The target was a DUF2283 domain-containing protein from Gimesia, and the binder was a nanobody (VHH) of 118 residues.

Target sequence: MTNKKFHLQQHPGAAYLKLPDYPEKLAPGEIAIAKSVDIHSLIEDYDGPRLCLDFDQAGRPIGIEIVYSGDEYD

Starting nanobody: QVQLVESGGGLVQAGGSLRLSCAASRSFSDLRSIGWYRQAPGKQRELVADILIGGYTEYADSVKGRFTIARDNAKNTAYLQMNSLKPEDTAVYYCNALWLDSDVGNLWGQGTQVTVSS

A model of the two together, with the target as the first chain:
Amino acid sequence: MTNKKFHLQQHPGAAYLKLPDYPEKLAPGEIAIAKSVDIHSLIEDYDGPRLCLDFDQAGRPIGIEIVYSGDEYD
Amino acid sequence: QVQLVESGGGLVQAGGSLRLSCAASRSFSDLRSIGWYRQAPGKQRELVADILIGGYTEYADSVKGRFTIARDNAKNTAYLQMNSLKPEDTAVYYCNALWLDSDVGNLWGQGTQVTVSS
């Protein structure tokens, strides 16, 4: 049975949420993450973990990384 | 401009090990991801391993348990430890990195040859 699913992978200080469009196999010459946006930077006075939204080459959102132990604060 | 410099390739006998390095001329402070792709003669380029800023890793099924990706943010360098090498691992290995700064974006190294003899 194959379905588009959410997959959460956790490790110390961070987690990655694969969205249903996350590719199970890349087409030849493709990269998984073609673009990313720090969505936390869109929020004034944000004091939470870093939130990175990843996109494929077609512009579809494919994953979110939540990072508590990153050194991404200005 | 930002450059990725790969090293550590070479000729090795089956069952051996190599460690590839990818050193960036830009700080990893705003790096989103860095990883390795490979292209064997007559084949298309495939993902080998990728590591994200938060530590999430992705591996091709064919290398799981044998290859390990890591990075050293202080040195702006990523490493691919390749153990239990097989002739089918023979390929040009390309470093690929994505920075959050859109003016930098996604970059490729020029590749390093890995040849595994039987």

Residues are numbered sequentially along each chain, not by an antibody scheme. The site consisted mainly of β-strands and an adjoining loop. The target's strands presented the ring of Tyr16 alongside the charges of Lys18, Asp54 and Glu65, and were met by the nanobody's complementarity-determining regions (CDRs). The loop offered the nonpolar Leu26, Pro28 and Ile31 to the nanobody's framework.

All structures, and all gains, losses and ties described here, were computed rather than measured. Each variant was made from, and compared with, the best design up to that point, called the incumbent.

The first variant carried R32K in CDR1. The binder's Arg32 had formed salt bridges with target Asp54 and Glu65, hydrogen-bonded to Ser36 and rested against Cys52. The variant ranked about level with the starting design and was not retained. Lysine kept both salt bridges and still touched Ser36 and Cys52, though without the hydrogen bond, suggesting that the positive charge mattered more than the group carrying it.

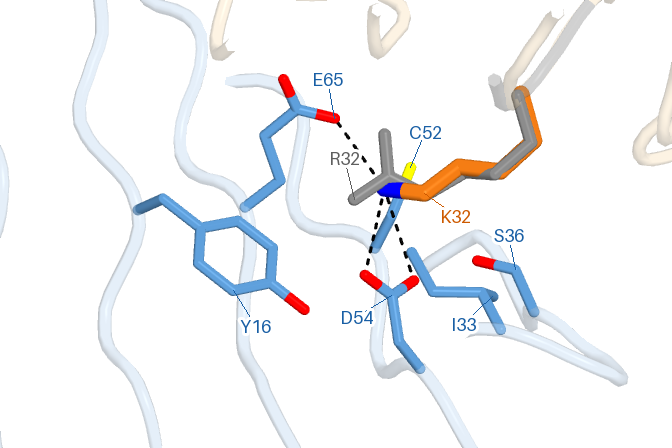
R32K is shown with the old side chain in gray, the new one in orange and target residues, including Ser36, Asp54 and Glu65, in blue. The close-ups each come from a single predicted structure, whose polar contacts are dashed; the text follows the consensus of the predictions, so the two can differ.

The mutation L52I altered a CDR2 leucine that lay against target Tyr16, Ile33 and Glu65. It was predicted to destabilize the complex greatly, and the binder could no longer be placed reliably. Isoleucine matches leucine in size but branches at the β-carbon, so bulk close to the backbone may have suited this position poorly.

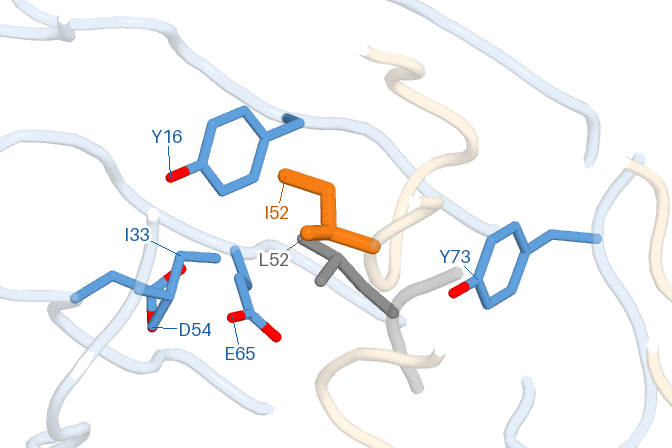
L52I is shown beside target Tyr16, Ile33 and Glu65.

Two CDR2 mutations, I53F and Y56F, were then made together. Ile53 had only grazed target Arg50 and Glu65, while Tyr56 had contacted Gln9, Tyr16 and Lys18, with a hydrogen bond to Lys18 and another, from its backbone, to His11. The variant ranked better and became the incumbent. Phe53 lay against target Arg50 and Val67. Phe56 gave up those hydrogen bonds but covered a broader patch, comprising Gln9, Gln10, His11, Ala14, Ala15, Tyr16 and Glu65, and the binder's Leu100 also reached Cys52. Losing the hydroxyl may have let the ring at position 56 settle onto the strands, although neither mutation could be credited separately.

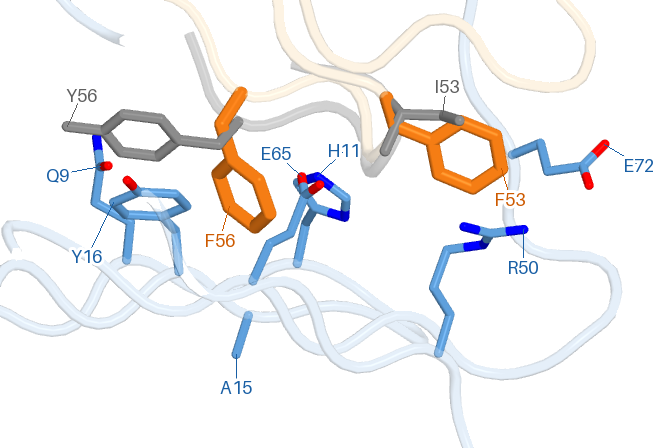
I53F and Y56F are shown with target Gln9, His11, Tyr16, Arg50 and Glu65.

The next variant combined F53W with E58I, both in CDR2. Phe53 had touched target Arg50 and Val67, and Glu58 had formed a salt bridge with Lys18. The pair was expected to hurt severely and yielded no dependable model of the complex. Loss of the charge pair, crowding by the larger indole, or both could have been responsible.

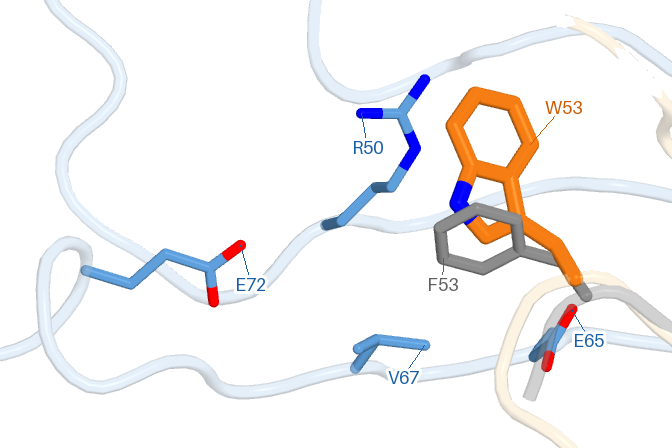
F53W is shown near target Arg50, Glu65, Val67 and Glu72.

In CDR3, N96S shortened an asparagine that made only glancing contact with target Ile31. Predicted stability was essentially unchanged, and the incumbent stood. Ser96 had no persistent partner on the target. Elsewhere, binder Asp101 gained hydrogen bonds to target Ser36 and Ser41, and Asn106 settled against Ile31, while framework Tyr37 lost its bond to the backbone of target Ala32. These shifts may have offset one another.

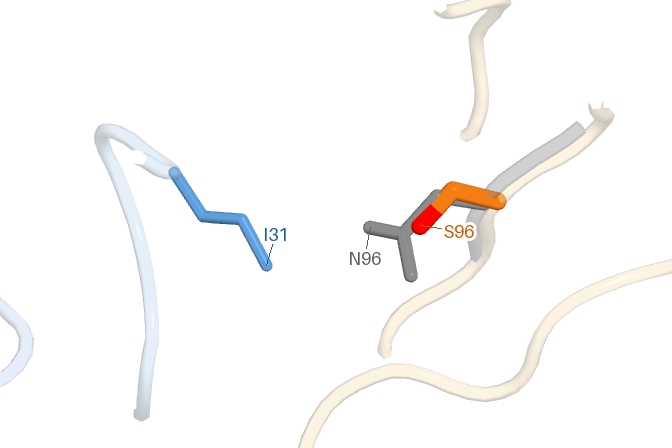
N96S is shown next to target Ile31.

G54Y and F56I were introduced jointly in CDR2. The backbone of Gly54 had hydrogen-bonded to target His11 and Glu65, and Phe56 had covered the patch around His11 and Tyr16. This variant ranked far worse, with its position on the target left uncertain. It added a ring where there had been no side chain and removed one that made broad contact, and either change might have explained the result.

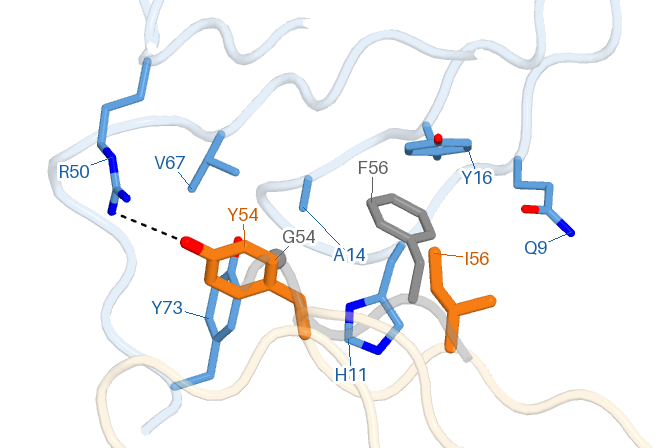
G54Y and F56I are shown among target Gln9, His11, Ala14, Tyr16 and Val67.

F56E alone placed a carboxylate where the binder's phenyl ring had met target Ala14, Ala15, Tyr16, Glu65 and their neighbours. A large destabilization was predicted, and no reliable binding arrangement emerged. Glutamate probably could not replace the flat nonpolar surface, and its charge would have been costly to bury near target Glu65.

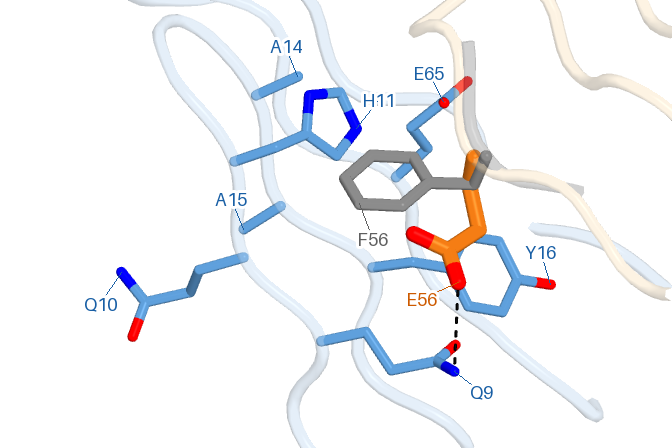
F56E is shown with target Gln9, His11, Ala14, Ala15, Tyr16 and Glu65.

Another variant paired G55Q in CDR2 with N106Y in CDR3. Both original residues were marginal contacts, Gly55 brushing target His11 and Glu65, and Asn106 brushing Ile31 and Ile33. The variant ranked much worse and could not be positioned with confidence. Both side chains grew, so lack of room was plausible, but their effects could not be separated.

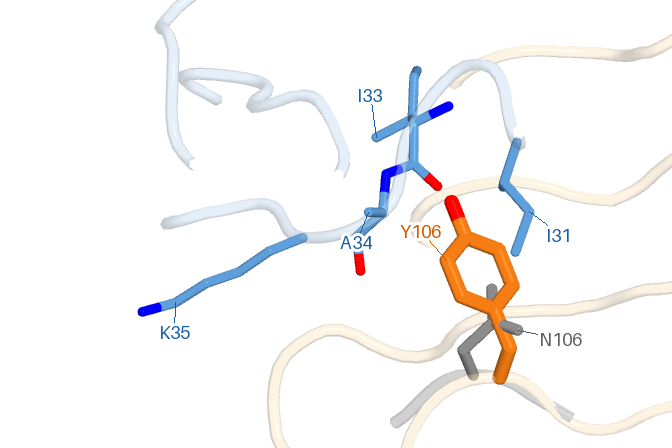
N106Y is shown near target Ile31 and Ile33, with the variant laid onto the earlier design's pose.

L98Y replaced the CDR3 leucine that rested along target Ile33, Ala34 and Lys35. The mutation was expected to hurt greatly, and the model was too uncertain to assign new contacts. A longer, rigid ring ending in a hydroxyl presumably fitted this stretch less well than a compact aliphatic group.

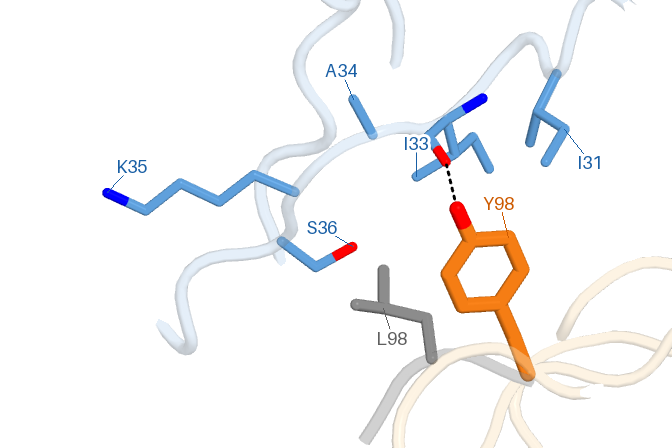
L98Y is shown alongside target Ile33, Ala34 and Lys35.

N106F changed only the CDR3 asparagine at the fringe of target Ile31 and Ile33. It was predicted to be strongly destabilizing, leaving no well-defined complex. Although two isoleucines might seem good partners for phenylalanine, the ring may have lacked space or disturbed the shape of CDR3. By extension, tyrosine here could have contributed to the earlier result with G55Q.

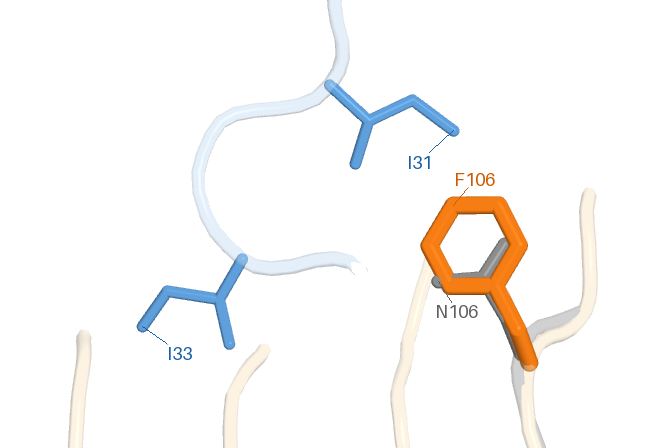
N106F is shown by target Ile31 and Ile33, with the variant superimposed on the earlier design's pose.

With G54M, a flexible side chain was added to the CDR2 glycine whose backbone bonded to target His11 and Glu65. The variant ranked worse. Met54 reached target Ala14, Glu65, Val67 and Glu72 and kept the bond to Glu65, and binder Asn73 gained a hydrogen bond to Glu72. However, the His11 bond disappeared, Phe53 parted from target Val67, and Leu100 from Asp38. The methionine seemed to have found room at the expense of existing contacts.

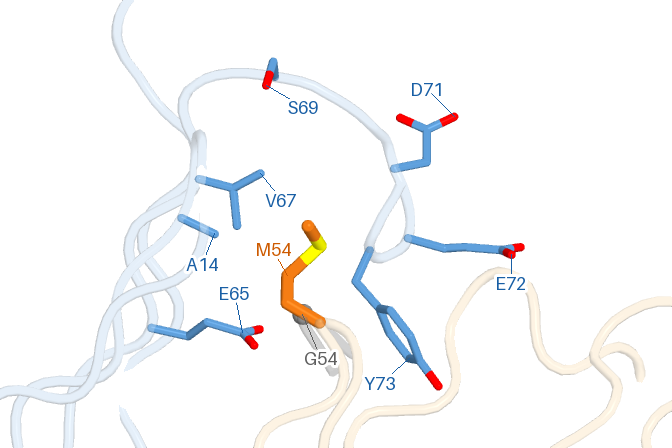
G54M is shown with target Ala14, Glu65, Val67 and Glu72.

R32H in CDR1 was next combined with G55A in CDR2. Arg32 had paired with target Asp54 and Glu65, whereas Gly55 had only skimmed His11 and Glu65. Together the mutations were expected to hurt badly, and no trustworthy placement was found. Histidine, shorter and mostly uncharged, was unlikely to sustain both salt bridges, though alanine may also have strained the CDR2 turn.

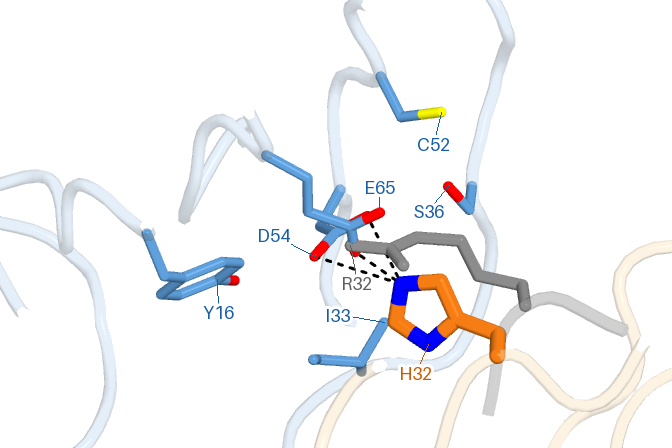
R32H is shown near target Ser36, Cys52, Asp54 and Glu65.

R32K was then revisited, now in the presence of Phe53 and Phe56. As before, the arginine had engaged target Ser36, Cys52, Asp54 and Glu65. This time the mutation was predicted to stabilize the complex, and it was carried forward. Lys32 retained both salt bridges and touched Ser36, but lost the hydrogen bond to it and the contact with Cys52. These contacts did not explain the gain, although the contrast with the first variant suggested a dependence on the altered CDR2.

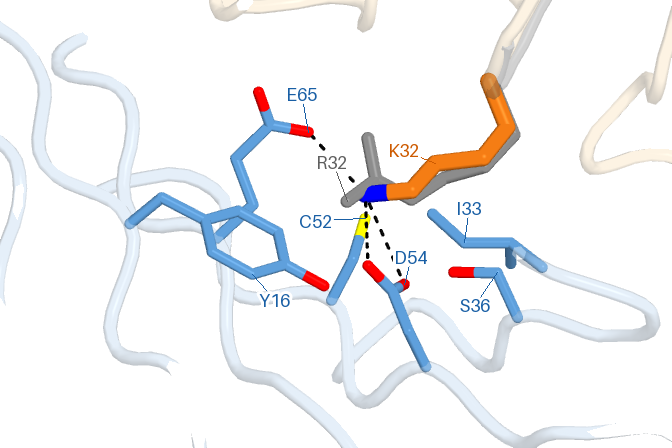
R32K is shown with target Tyr16, Ile33, Ser36, Cys52, Asp54 and Glu65.

In the new incumbent, binder Gly54 hydrogen-bonded through its backbone to target Glu65, and G54K put a long, positively charged side chain there. The variant ranked far worse, and its binding geometry was unresolved. Nearby acidic residues apparently offered too little compensation. Taken with the methionine result, this suggested that the position favored glycine's small size or backbone freedom.

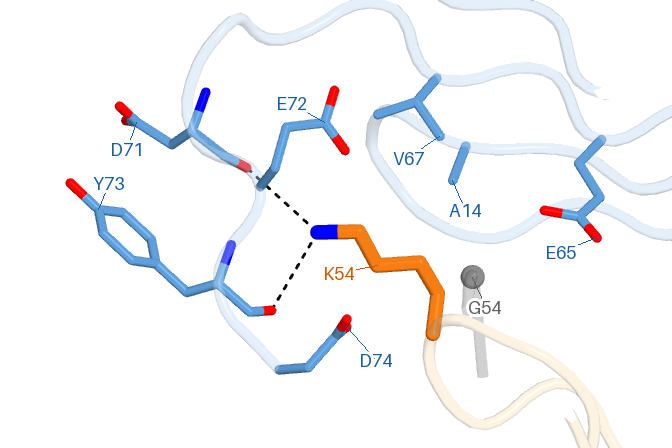
G54K is shown among target Glu65, Val67, Asp71, Glu72 and Asp74.

L52V and L100K replaced two leucines at once. Leu52 in CDR2 had contacted target Tyr16, Ile33 and Glu65, and Leu100 in CDR3 had contacted Ser36, Asp38 and Cys52. The complex was predicted to be heavily destabilized, with no credible arrangement of the partners. Valine shares the β-branching of the isoleucine tried earlier, which offered one explanation, but a penalty from the charge at position 100 could not be excluded.

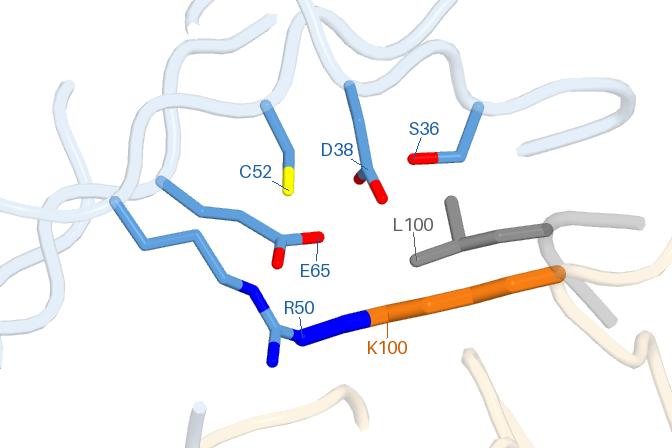
L100K is shown beside target Ser36, Asp38, Arg50 and Cys52.

L52M substituted an unbranched chain for the same CDR2 leucine, again facing target Tyr16, Ile33 and Glu65. It was expected neither to help nor to hurt, so leucine was kept. Met52 touched Tyr16 and Glu65 but not Ile33, while binder Leu98 picked up contact with target Ala34. This tolerance supported the inference that position 52 accepted nonpolar side chains of about this size if they did not branch next to the backbone.

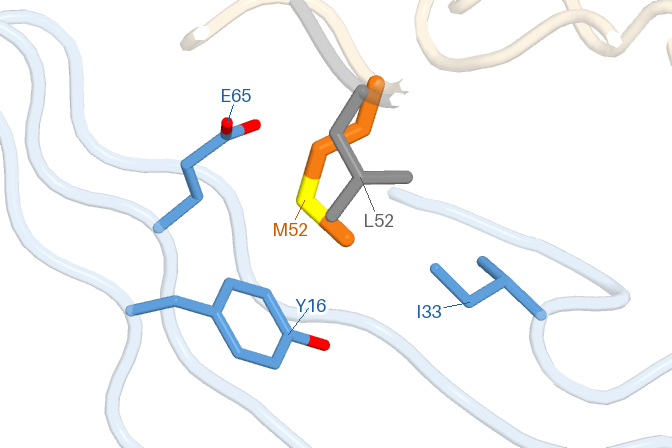
L52M is shown against target Tyr16, Ile33 and Glu65.

D101N removed the charge from a CDR3 aspartate that had no lasting contact with the target in the incumbent. The variant ranked better and was adopted. Asn101 made a backbone-to-backbone hydrogen bond with target Ser36 and also bonded to Ser41 and the backbone of Asp38. Binder Asn106 gained contact with Ile31 and a hydrogen bond to the Ile33 backbone, and Leu98 met Ala34, whereas Leu52 lost contact with Glu65 and Leu100 with Ser36. A neutral amide, able to donate hydrogen bonds, probably approached the acidic Asp38 more readily than a carboxylate did.

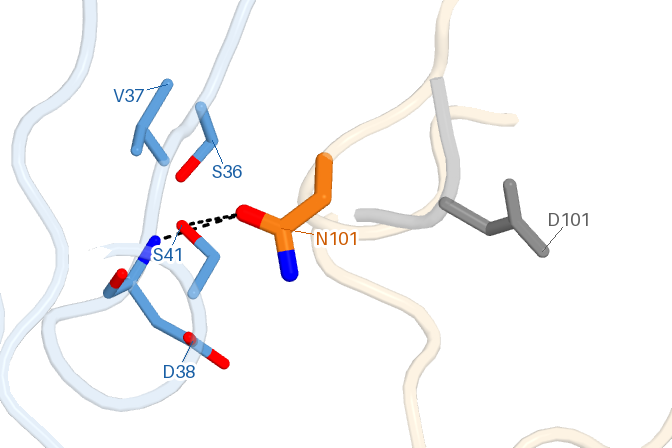
D101N is shown with target Ser36, Val37, Asp38 and Ser41, with the old binder laid onto the new pose.

This variant was the best design overall. It carried R32K, I53F, Y56F and D101N, ranked far better than the starting nanobody, and had a confidently predicted interface.

Final nanobody: QVQLVESGGGLVQAGGSLRLSCAASRSFSDLKSIGWYRQAPGKQRELVADILFGGFTEYADSVKGRFTIARDNAKNTAYLQMNSLKPEDTAVYYCNALWLNSDVGNLWGQGTQVTVSS

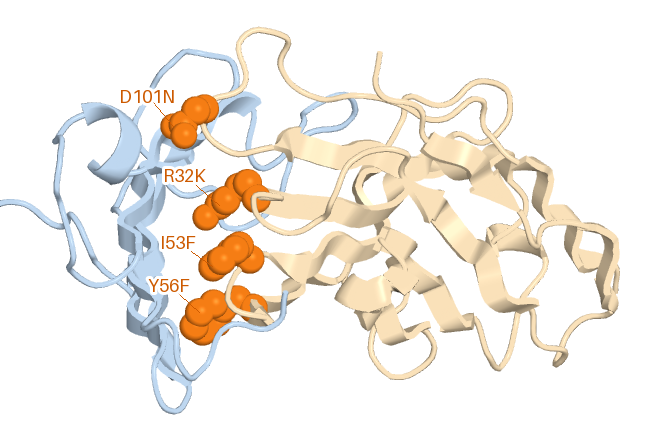
The whole final complex is shown with the target in pale blue, the binder in pale orange and the side chains that differ from the start as orange spheres.

For this target, the predictions favored a positive charge at binder position 32, opposite Asp54 and Glu65, with lysine preferred once CDR2 had changed. They favored the pair of phenylalanines at 53 and 56, the former against target Arg50 and Val67 and the latter across the strands around His11 and Tyr16. Position 52 suited leucine or methionine, 54 glycine, 98 leucine, and 101 a neutral amide bonding along target Ser36 to Ser41. The modelled interface also included binder Glu58 paired with target Lys18, Leu100 against Arg50 and Cys52, and framework Tyr37, Gln44, Arg45, Leu47 and Trp108 on the target loop, though none of these was varied alone.

The predictions disfavored β-branching at 52, long side chains at 54, a carboxylate at 56, and the aromatic rings tried at 98 and 106. Replacements of Gly55 fared poorly too, but were seen only alongside other mutations. Light contact with the target was therefore no assurance that a position had room for a larger side chain.